Student: The target is a nitrilase regulator from Mycobacteriales, possibly just one domain of it: MNTFFSSDQVSAPDRVALWHDVICRSYVPLNITLTSEQPFIGTVSTGNLGTVRIATSSSLPQQITRTRRLIRQDEREYLMVGVQSAGHALVQQHGRTARVGRGGLVFWDTRHPYDILFPTDWRMSVFQFPRYSFGFTEDFIGRMTAVNVGGDRGIGRVVSSFMTSINDATDAGDLAEVASLHNSAVDLLSAAIRTELADQAAASDGLLECVLAYIRQNLADPNLCASQIAAEHNVSVRTLHRLFSATGQGVAEHIRNLRLERIKTELADPTSRRYTISALARKWGFLDPSTFSRAFKDAYGITAREWAASASASPTEVS

The starting minibinder is: DEEEEEKVKLAIMLFKIMRDIAEEDGEPLTWEEFKEVLKALGIPEKKFEKYKKIFEELMKEDS

In silico complex, binder last:
Amino acid sequence: MNTFFSSDQVSAPDRVALWHDVICRSYVPLNITLTSEQPFIGTVSTGNLGTVRIATSSSLPQQITRTRRLIRQDEREYLMVGVQSAGHALVQQHGRTARVGRGGLVFWDTRHPYDILFPTDWRMSVFQFPRYSFGFTEDFIGRMTAVNVGGDRGIGRVVSSFMTSINDATDAGDLAEVASLHNSAVDLLSAAIRTELADQAAASDGLLECVLAYIRQNLADPNLCASQIAAEHNVSVRTLHRLFSATGQGVAEHIRNLRLERIKTELADPTSRRYTISALARKWGFLDPSTFSRAFKDAYGITAREWAASASASPTEVS
Amino acid sequence: DEEEEEKVKLAIMLFKIMRDIAEEDGEPLTWEEFKEVLKALGIPEKKFEKYKKIFEELMKEDS
């Protein structure tokens, strides 16, 4: 269901309060400070790319802030992808500031405080990915937010335009075909940010990114393990473990967490062929049902069966 | 097969995006640039001859 808001259909005294409510419902709880004295105008439209919510907003100059207090009140964990289509944004997180102009693309993480300043009239589309959709480590997420991923020419510019085209398709009501693009969007976004960070930093992170890409591509293989990964990349198992120790989690833990996220996502997708929970676990490389059950509950605090039941009753907003 | 058709449709969509970007720059779109996007999509190198033919046909339509 697409939600649409336009301030010209609301009496002037009510516009600002309604804007705040609509933005917080369309995204996450936020503080909004208007910085223009002109009569308020703003629009919001929403859509979906499979399980990814999309919100497109345009308005006057303003500052949007997500504080630690607001995070404690709403624990939804997204990796947001913003695509700027008019004006520019200053996106600040983790001590970095990205200036994102028209055609620019930027990530930010709703688990940590951030600020977005729109100094002029603006339009931005935001794709709200579950935080672990990309299989990024916590350390990598901490380095990749508030980085402008876009330019004159190259993969970042292409991916920004691709995401705009997806948003245009959801506005036109072509939702059935948009779901098949989800995995392609994840792959293209991942390639774009890896390219941008490689351009900004020494190539020392290149091996870890190759290994992470290999894991994503082979995740369903039940034989995927540290020794296989090390052999594929011509390194020792000890070197591979040392590489992952810098990320804060081990290789096996990373594989397990990605598998659990895939299964959780598929259990919540009402349009997917309904597998048994056992079959989904096997599909994603869990050969032992008791190991899977324990791992899922440890990771999410509820059983896979409870999660599936909850997702069937409320397919769009399960936390 | 349906998965292959979806990948071809996606590649054509991305070609059109890249062509528009190249036209803004005044520099022709190259096969090497298109190939980098195909790699990002996970398309195996053994299929690149098929996609190169698609690329060449689409480039002819603009001339």

How does it sit on the target?

Tutor: All structures and binding effects here are model predictions, not experimental findings. The binder's first helix does most of the touching. Its L10, M13, L14 and I17 gather around target F162, while I17, M18 and I21 meet target V158. Binder L14 and, from the second helix, L41 rest against target L188. Binder E24 forms a salt bridge with target R157, and binder D25 and E33 pair with target R153, which also hydrogen bonds to the backbone of the loop between those helices.

Student: Does L to V at position 10 compromise binding relative to the start?

Tutor: No, it's a predicted improvement, and this variant becomes the incumbent, our best so far. Valine keeps the contact with target F162 and adds S180. Elsewhere, binder D25 gains a salt bridge with target R157 and binder L41 reaches target S184, though binder I17 loses target V158. The shorter side chain may let the helix settle more comfortably.

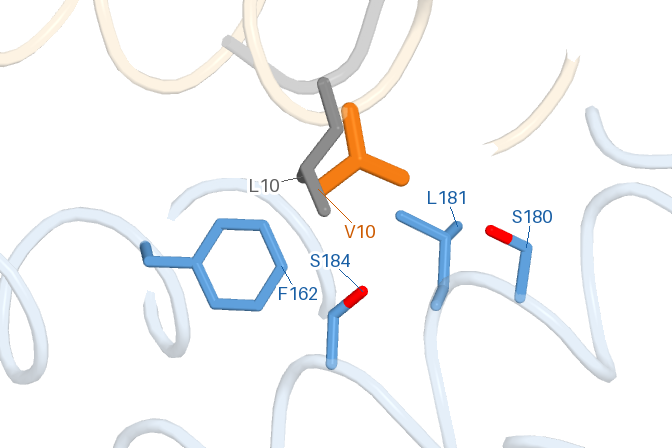
L to V at position 10, with the old side chain gray, the new one orange, and target F162, S180, L181 and S184 blue. Each close-up shows one of several predicted models, with close polar atoms joined by dashes; some don't hold up in repeat predictions, and the text doesn't count them.

Student: Does M to T at position 18 reduce binding to the target?

Tutor: Yes, it sharply reduces predicted binding. Methionine lies against target V158, whereas the threonine variant has no reliable placement. Threonine is shorter, more polar and less suited to a helix, so it probably fills this greasy spot poorly.

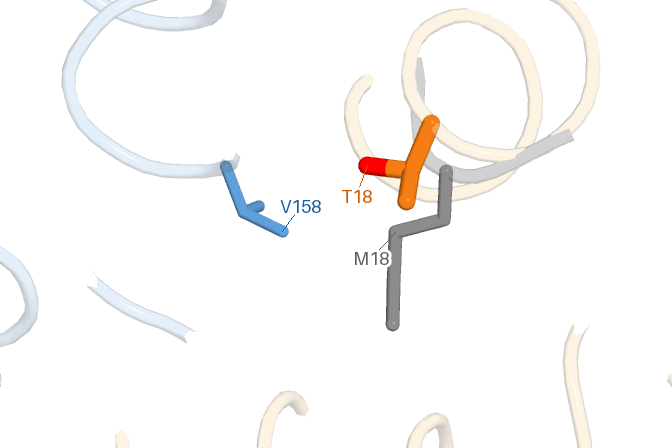
M to T at position 18, overlaid on the incumbent's pose beside target V158.

Student: If we introduce M to A at position 18 and A to L at position 22, should we expect the binder to improve?

Tutor: No, expect a steep decline. The model cannot place this variant with confidence. Binder A22 only grazes target R153, and leucine there apparently cannot replace methionine's packing on target V158, although either substitution could be doing harm.

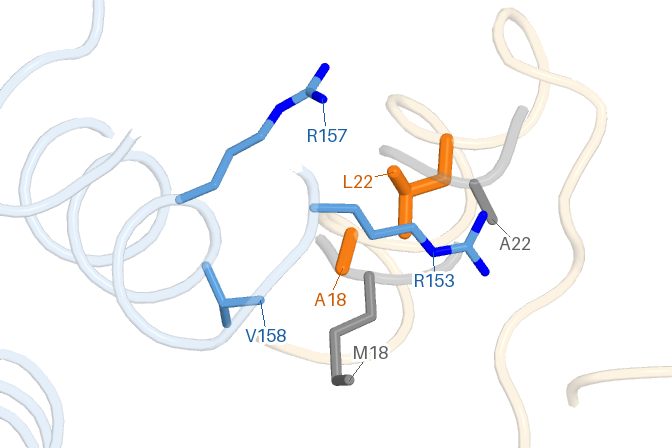
M to A at position 18 and A to L at position 22, overlaid on the incumbent's pose near target R153, R157 and V158.

Student: Would ordering I to M at position 17 give me a better binder than I have now?

Tutor: No, a much worse one is predicted. Isoleucine sits against target S161 and F162, and with methionine no convincing arrangement emerges. Both are hydrophobic, which suggests that the compact, branched shape matters here.

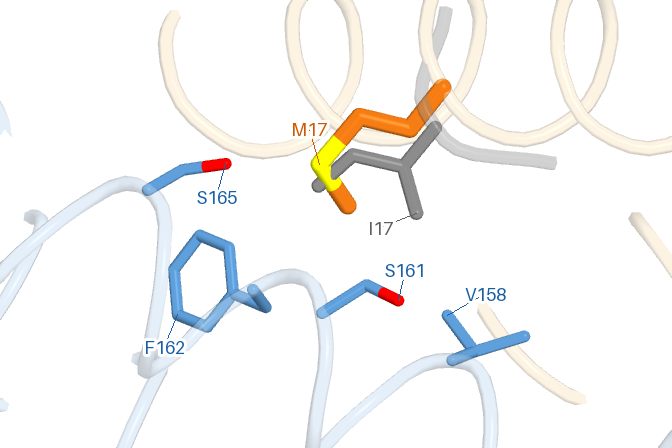
I to M at position 17, overlaid on the incumbent's pose by target V158, S161, F162 and S165.

Student: Does I to E at position 21 compromise binding relative to the incumbent?

Tutor: Yes, in the model it does. Isoleucine touches target R157 and V158. Glutamate keeps R157, adding a salt bridge to it and a hydrogen bond to target S161, but leaves V158. Partly burying a charge beside a hydrophobic patch may cost more than those bonds repay.

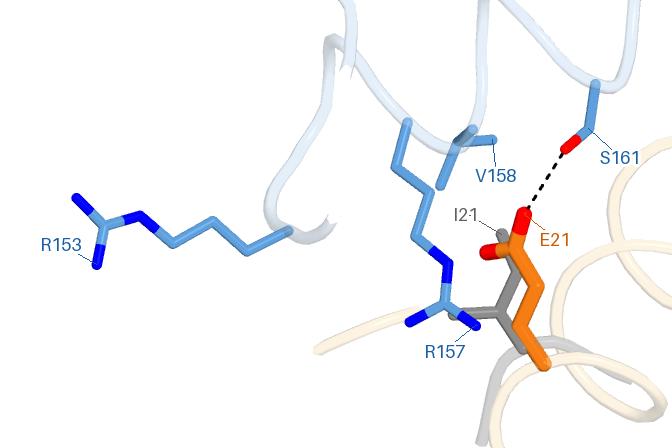
I to E at position 21, with target R153, R157, V158 and S161.

Student: Do E to L at position 33 and L to I at position 41 together reduce binding?

Tutor: No, they increase predicted binding, and both join V10 in the new incumbent. Both lie in the second helix. Position 33 gives up its salt bridge to target R153 and has no lasting contact left, while I41 touches target S184 and L188 as leucine does. On the first helix, E6 gains a hydrogen bond to target S180, V10 reaches target L181, and I17 recovers target V158. That suggests a better overall fit, but neither substitution can be credited alone.

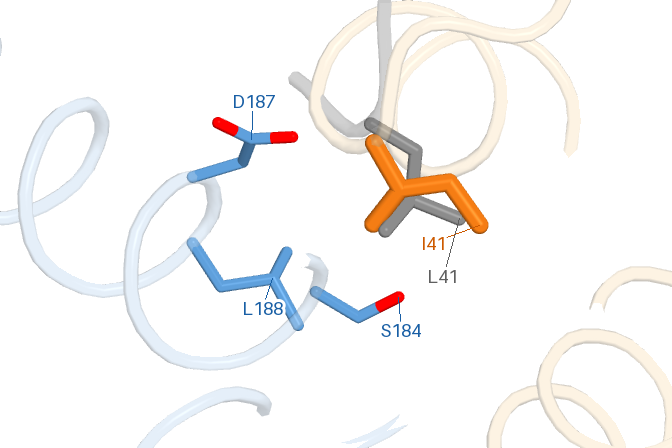
L to I at position 41, with target S184, D187 and L188.

Student: If we introduce I to H at position 21, should we expect an improvement?

Tutor: No, expect no meaningful change, so I21 stays. Histidine keeps the contacts with target R157 and V158 and hydrogen bonds to S161, while binder I17 loses target V158. Being mostly uncharged, histidine may be easier to accommodate than glutamate.

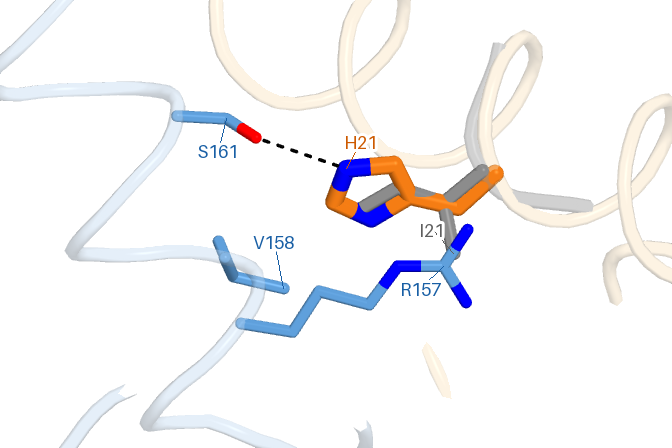
I to H at position 21, with target R157, V158 and S161.

Student: Would ordering E to L at position 6 with L to T at position 14 give me a better binder?

Tutor: No, a far worse one, by the prediction. In the incumbent, E6 touches target E177 and bonds to S180, and L14 spans target F162 and L188. The variant has no dependable docking position. A small polar residue in that hydrophobic center is a plausible cause, though this pair doesn't isolate it.

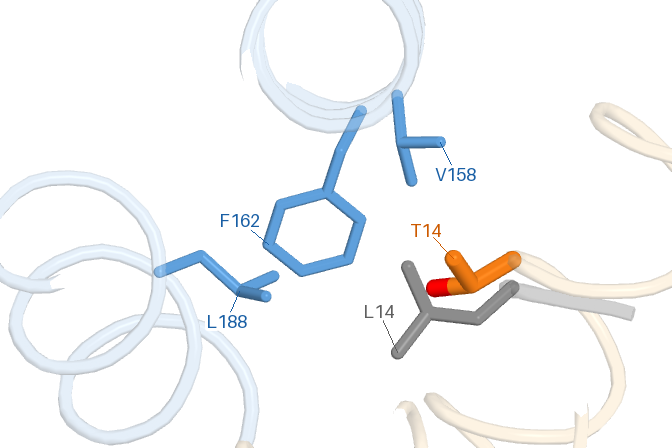
L to T at position 14, overlaid on the incumbent's pose near target V158, F162 and L188.

Student: Do L to I at position 14 and I to N at position 17 compromise binding?

Tutor: Yes, predicted binding suffers badly. Both original residues touch target F162, with I17 also covering target V158 and S161, and the variant's placement is uncertain. Altered branching at 14, a polar amide at 17, or both may spoil the packing.

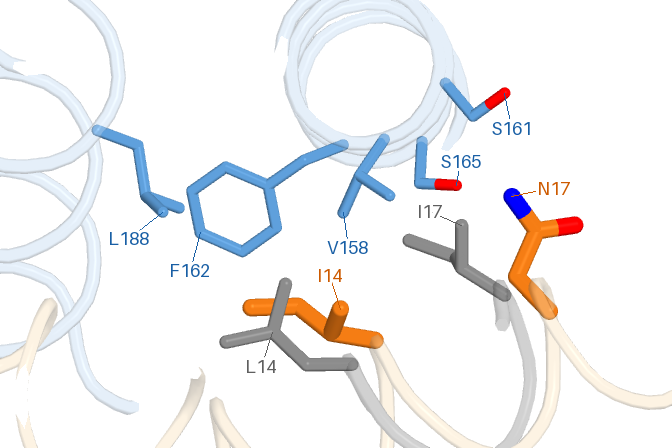
L to I at position 14 and I to N at position 17, overlaid on the incumbent's pose by target V158, S161, F162 and L188.

Student: Does E to Q at position 36 reduce binding?

Tutor: No, predicted binding holds, and the incumbent stays. Neither side chain at this second-helix position keeps in contact with the target, so the charge probably matters little.

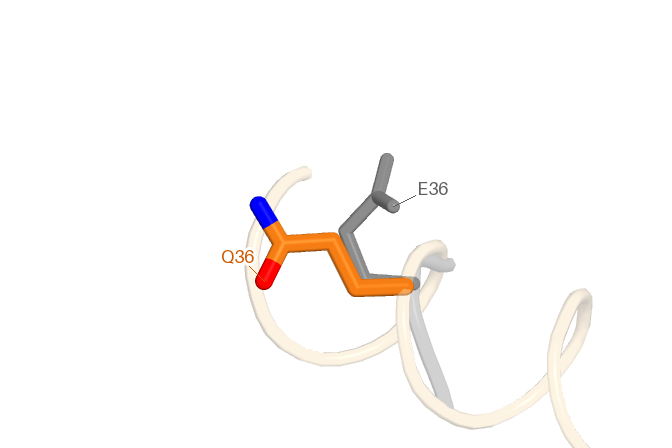
E to Q at position 36, with no target residue near enough to draw.

Student: Should we expect E to P at position 24 to improve the binder?

Tutor: No, expect a large decline. The salt bridge to target R157 disappears, and proline makes no stable contact. Binder E6, V10 and I17 lose their packing on target E177, L181 and V158, respectively. Binder I21 gains a backbone hydrogen bond to target R157 and binder V37 meets target V158, evidently without compensating. Proline may also distort the end of the first helix.

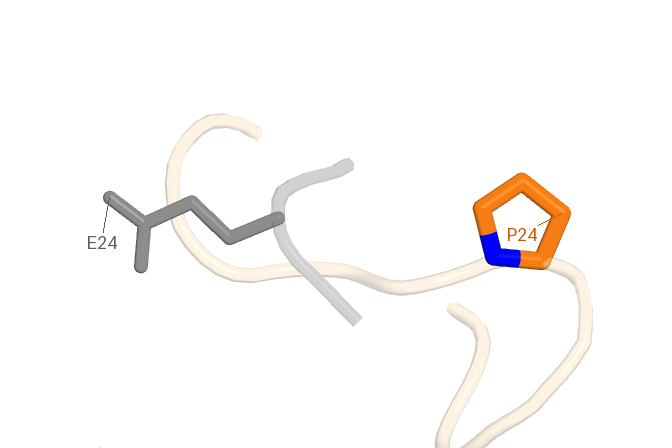
E to P at position 24, with the incumbent overlaid on the variant's pose and no target residue close enough to show.

Student: Would ordering D to L at position 62 give me a better binder?

Tutor: No, an equivalent one is predicted, so D62 stays. This third-helix position has no persistent target contact with either residue, which probably explains the indifference.

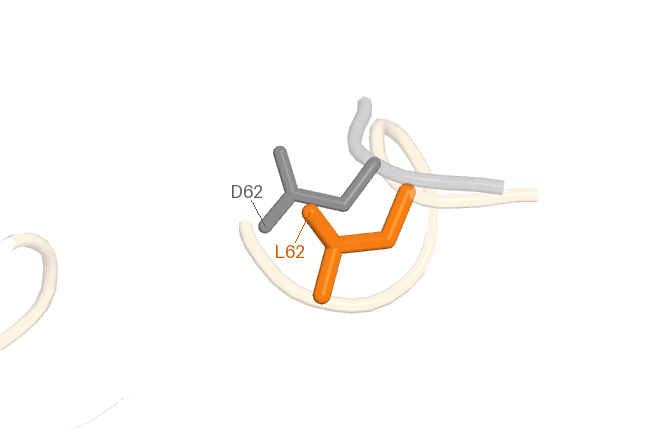
D to L at position 62, with no target residue within drawing range.

Student: Do E to A at position 6 and I to H at position 21 compromise binding?

Tutor: No, the variant is predicted to match the incumbent, which stays. Alanine only brushes target E177 and S180, losing the hydrogen bond. Histidine touches target R157 and bonds to S161, but leaves V158. Binder M13 trades target S165 for L181, while binder V10 and I17 lose target L181 and V158, respectively. The E6 contacts look dispensable, at least alongside H21.

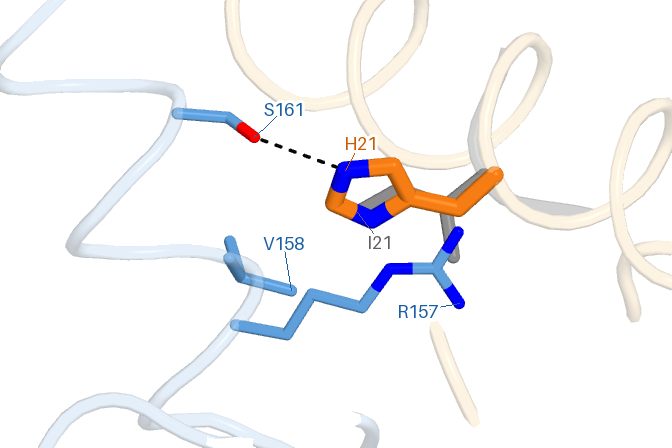
I to H at position 21 in the paired variant, with target R157, V158 and S161.

Student: Do V to L at position 10 and I to V at position 41 reduce binding?

Tutor: Yes, computed binding drops steeply. In the incumbent, V10 meets target F162, S180 and L181, and I41 meets target S184 and L188. The variant finds no trustworthy fit. Restoring leucine undoes an earlier gain, but the starting design docks with L10, so shortening residue 41 may contribute too.

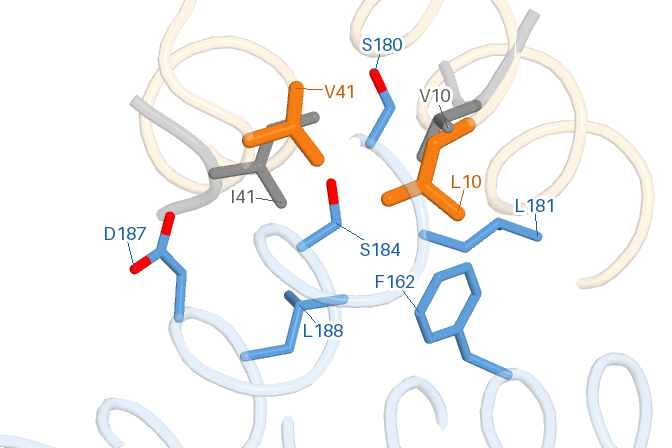
V to L at position 10 and I to V at position 41, overlaid on the incumbent's pose near target F162, S180, L181, S184 and L188.

Student: If we introduce K to S at position 47, should we expect an improvement?

Tutor: No, expect essentially the same binding, so K47 stays. Neither residue holds onto the target from this spot in the third helix. Binder E2 and E3 gain salt bridges with target R274 and K283, respectively, but the contacts don't explain why that brings no benefit.

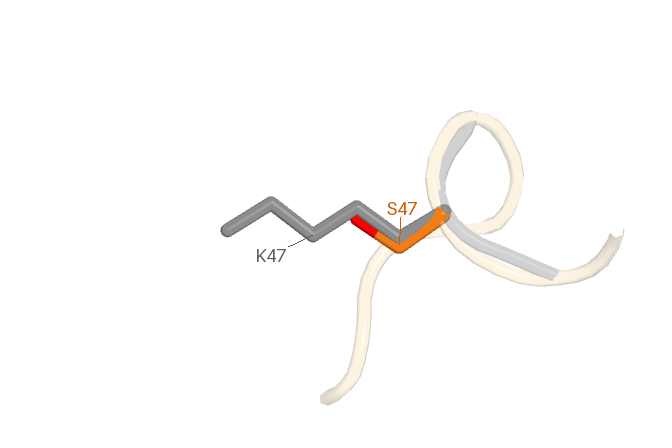
K to S at position 47, with the incumbent overlaid on the variant's pose and no target residue near enough to draw.

Student: Would ordering E to D at position 49 give me a better binder?

Tutor: No, the model expects an equivalent one, and the incumbent stands. The substitution shortens a third-helix side chain while preserving its charge, and neither version consistently reaches the target.

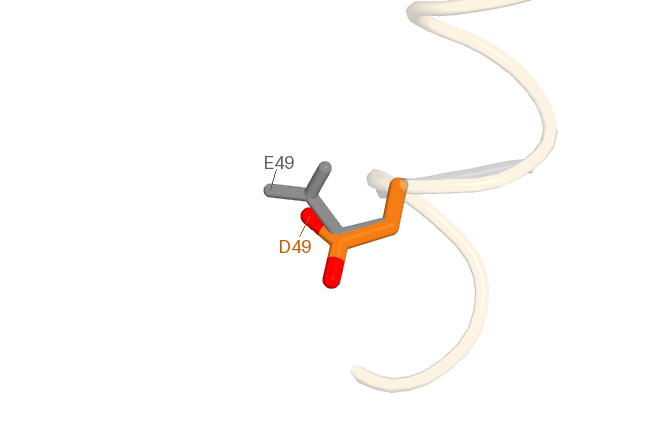
E to D at position 49, with the incumbent overlaid on the variant's pose and no target residue close enough to show.

Student: Which design comes out best overall?

Tutor: The one carrying L to V at position 10, E to L at position 33 and L to I at position 41. It is predicted to bind better than the start, with a confidently modelled interface, and it reads: DEEEEEKVKVAIMLFKIMRDIAEEDGEPLTWELFKEVLKAIGIPEKKFEKYKKIFEELMKEDS

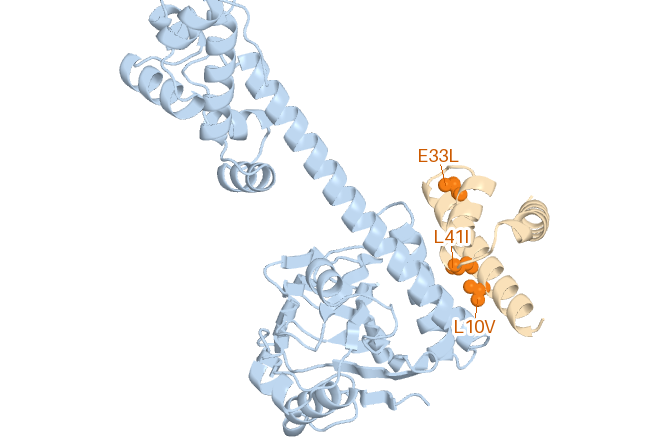
The final complex, with the target pale blue, the binder pale orange and the side chains that differ from the start as orange spheres.

Student: So what does this target want from a binder?

Tutor: The predictions favor closely fitted hydrophobic side chains over target V158, F162 and L188. On the binder, that means compact valine at 10, methionine at 13 and 18, leucine at 14 and branched isoleucine at 17, supported by I41, whose benefit appears only together with L33. Position 21 accepts isoleucine or histidine but fares worse with glutamate. Around the rim, the favored design pairs its acidic E24 and D25 with target R157, and its K9 with target E177.

They argue against proline at 24 and against small or polar replacements at 14, 17 and 18, though some of that evidence comes from paired substitutions. Even hydrophobic methionine is disfavored at 17. The substitutions at 36, 47, 49 and 62, which lack lasting target contacts, make little predicted difference, so the shape of the hydrophobic face deserves the most care.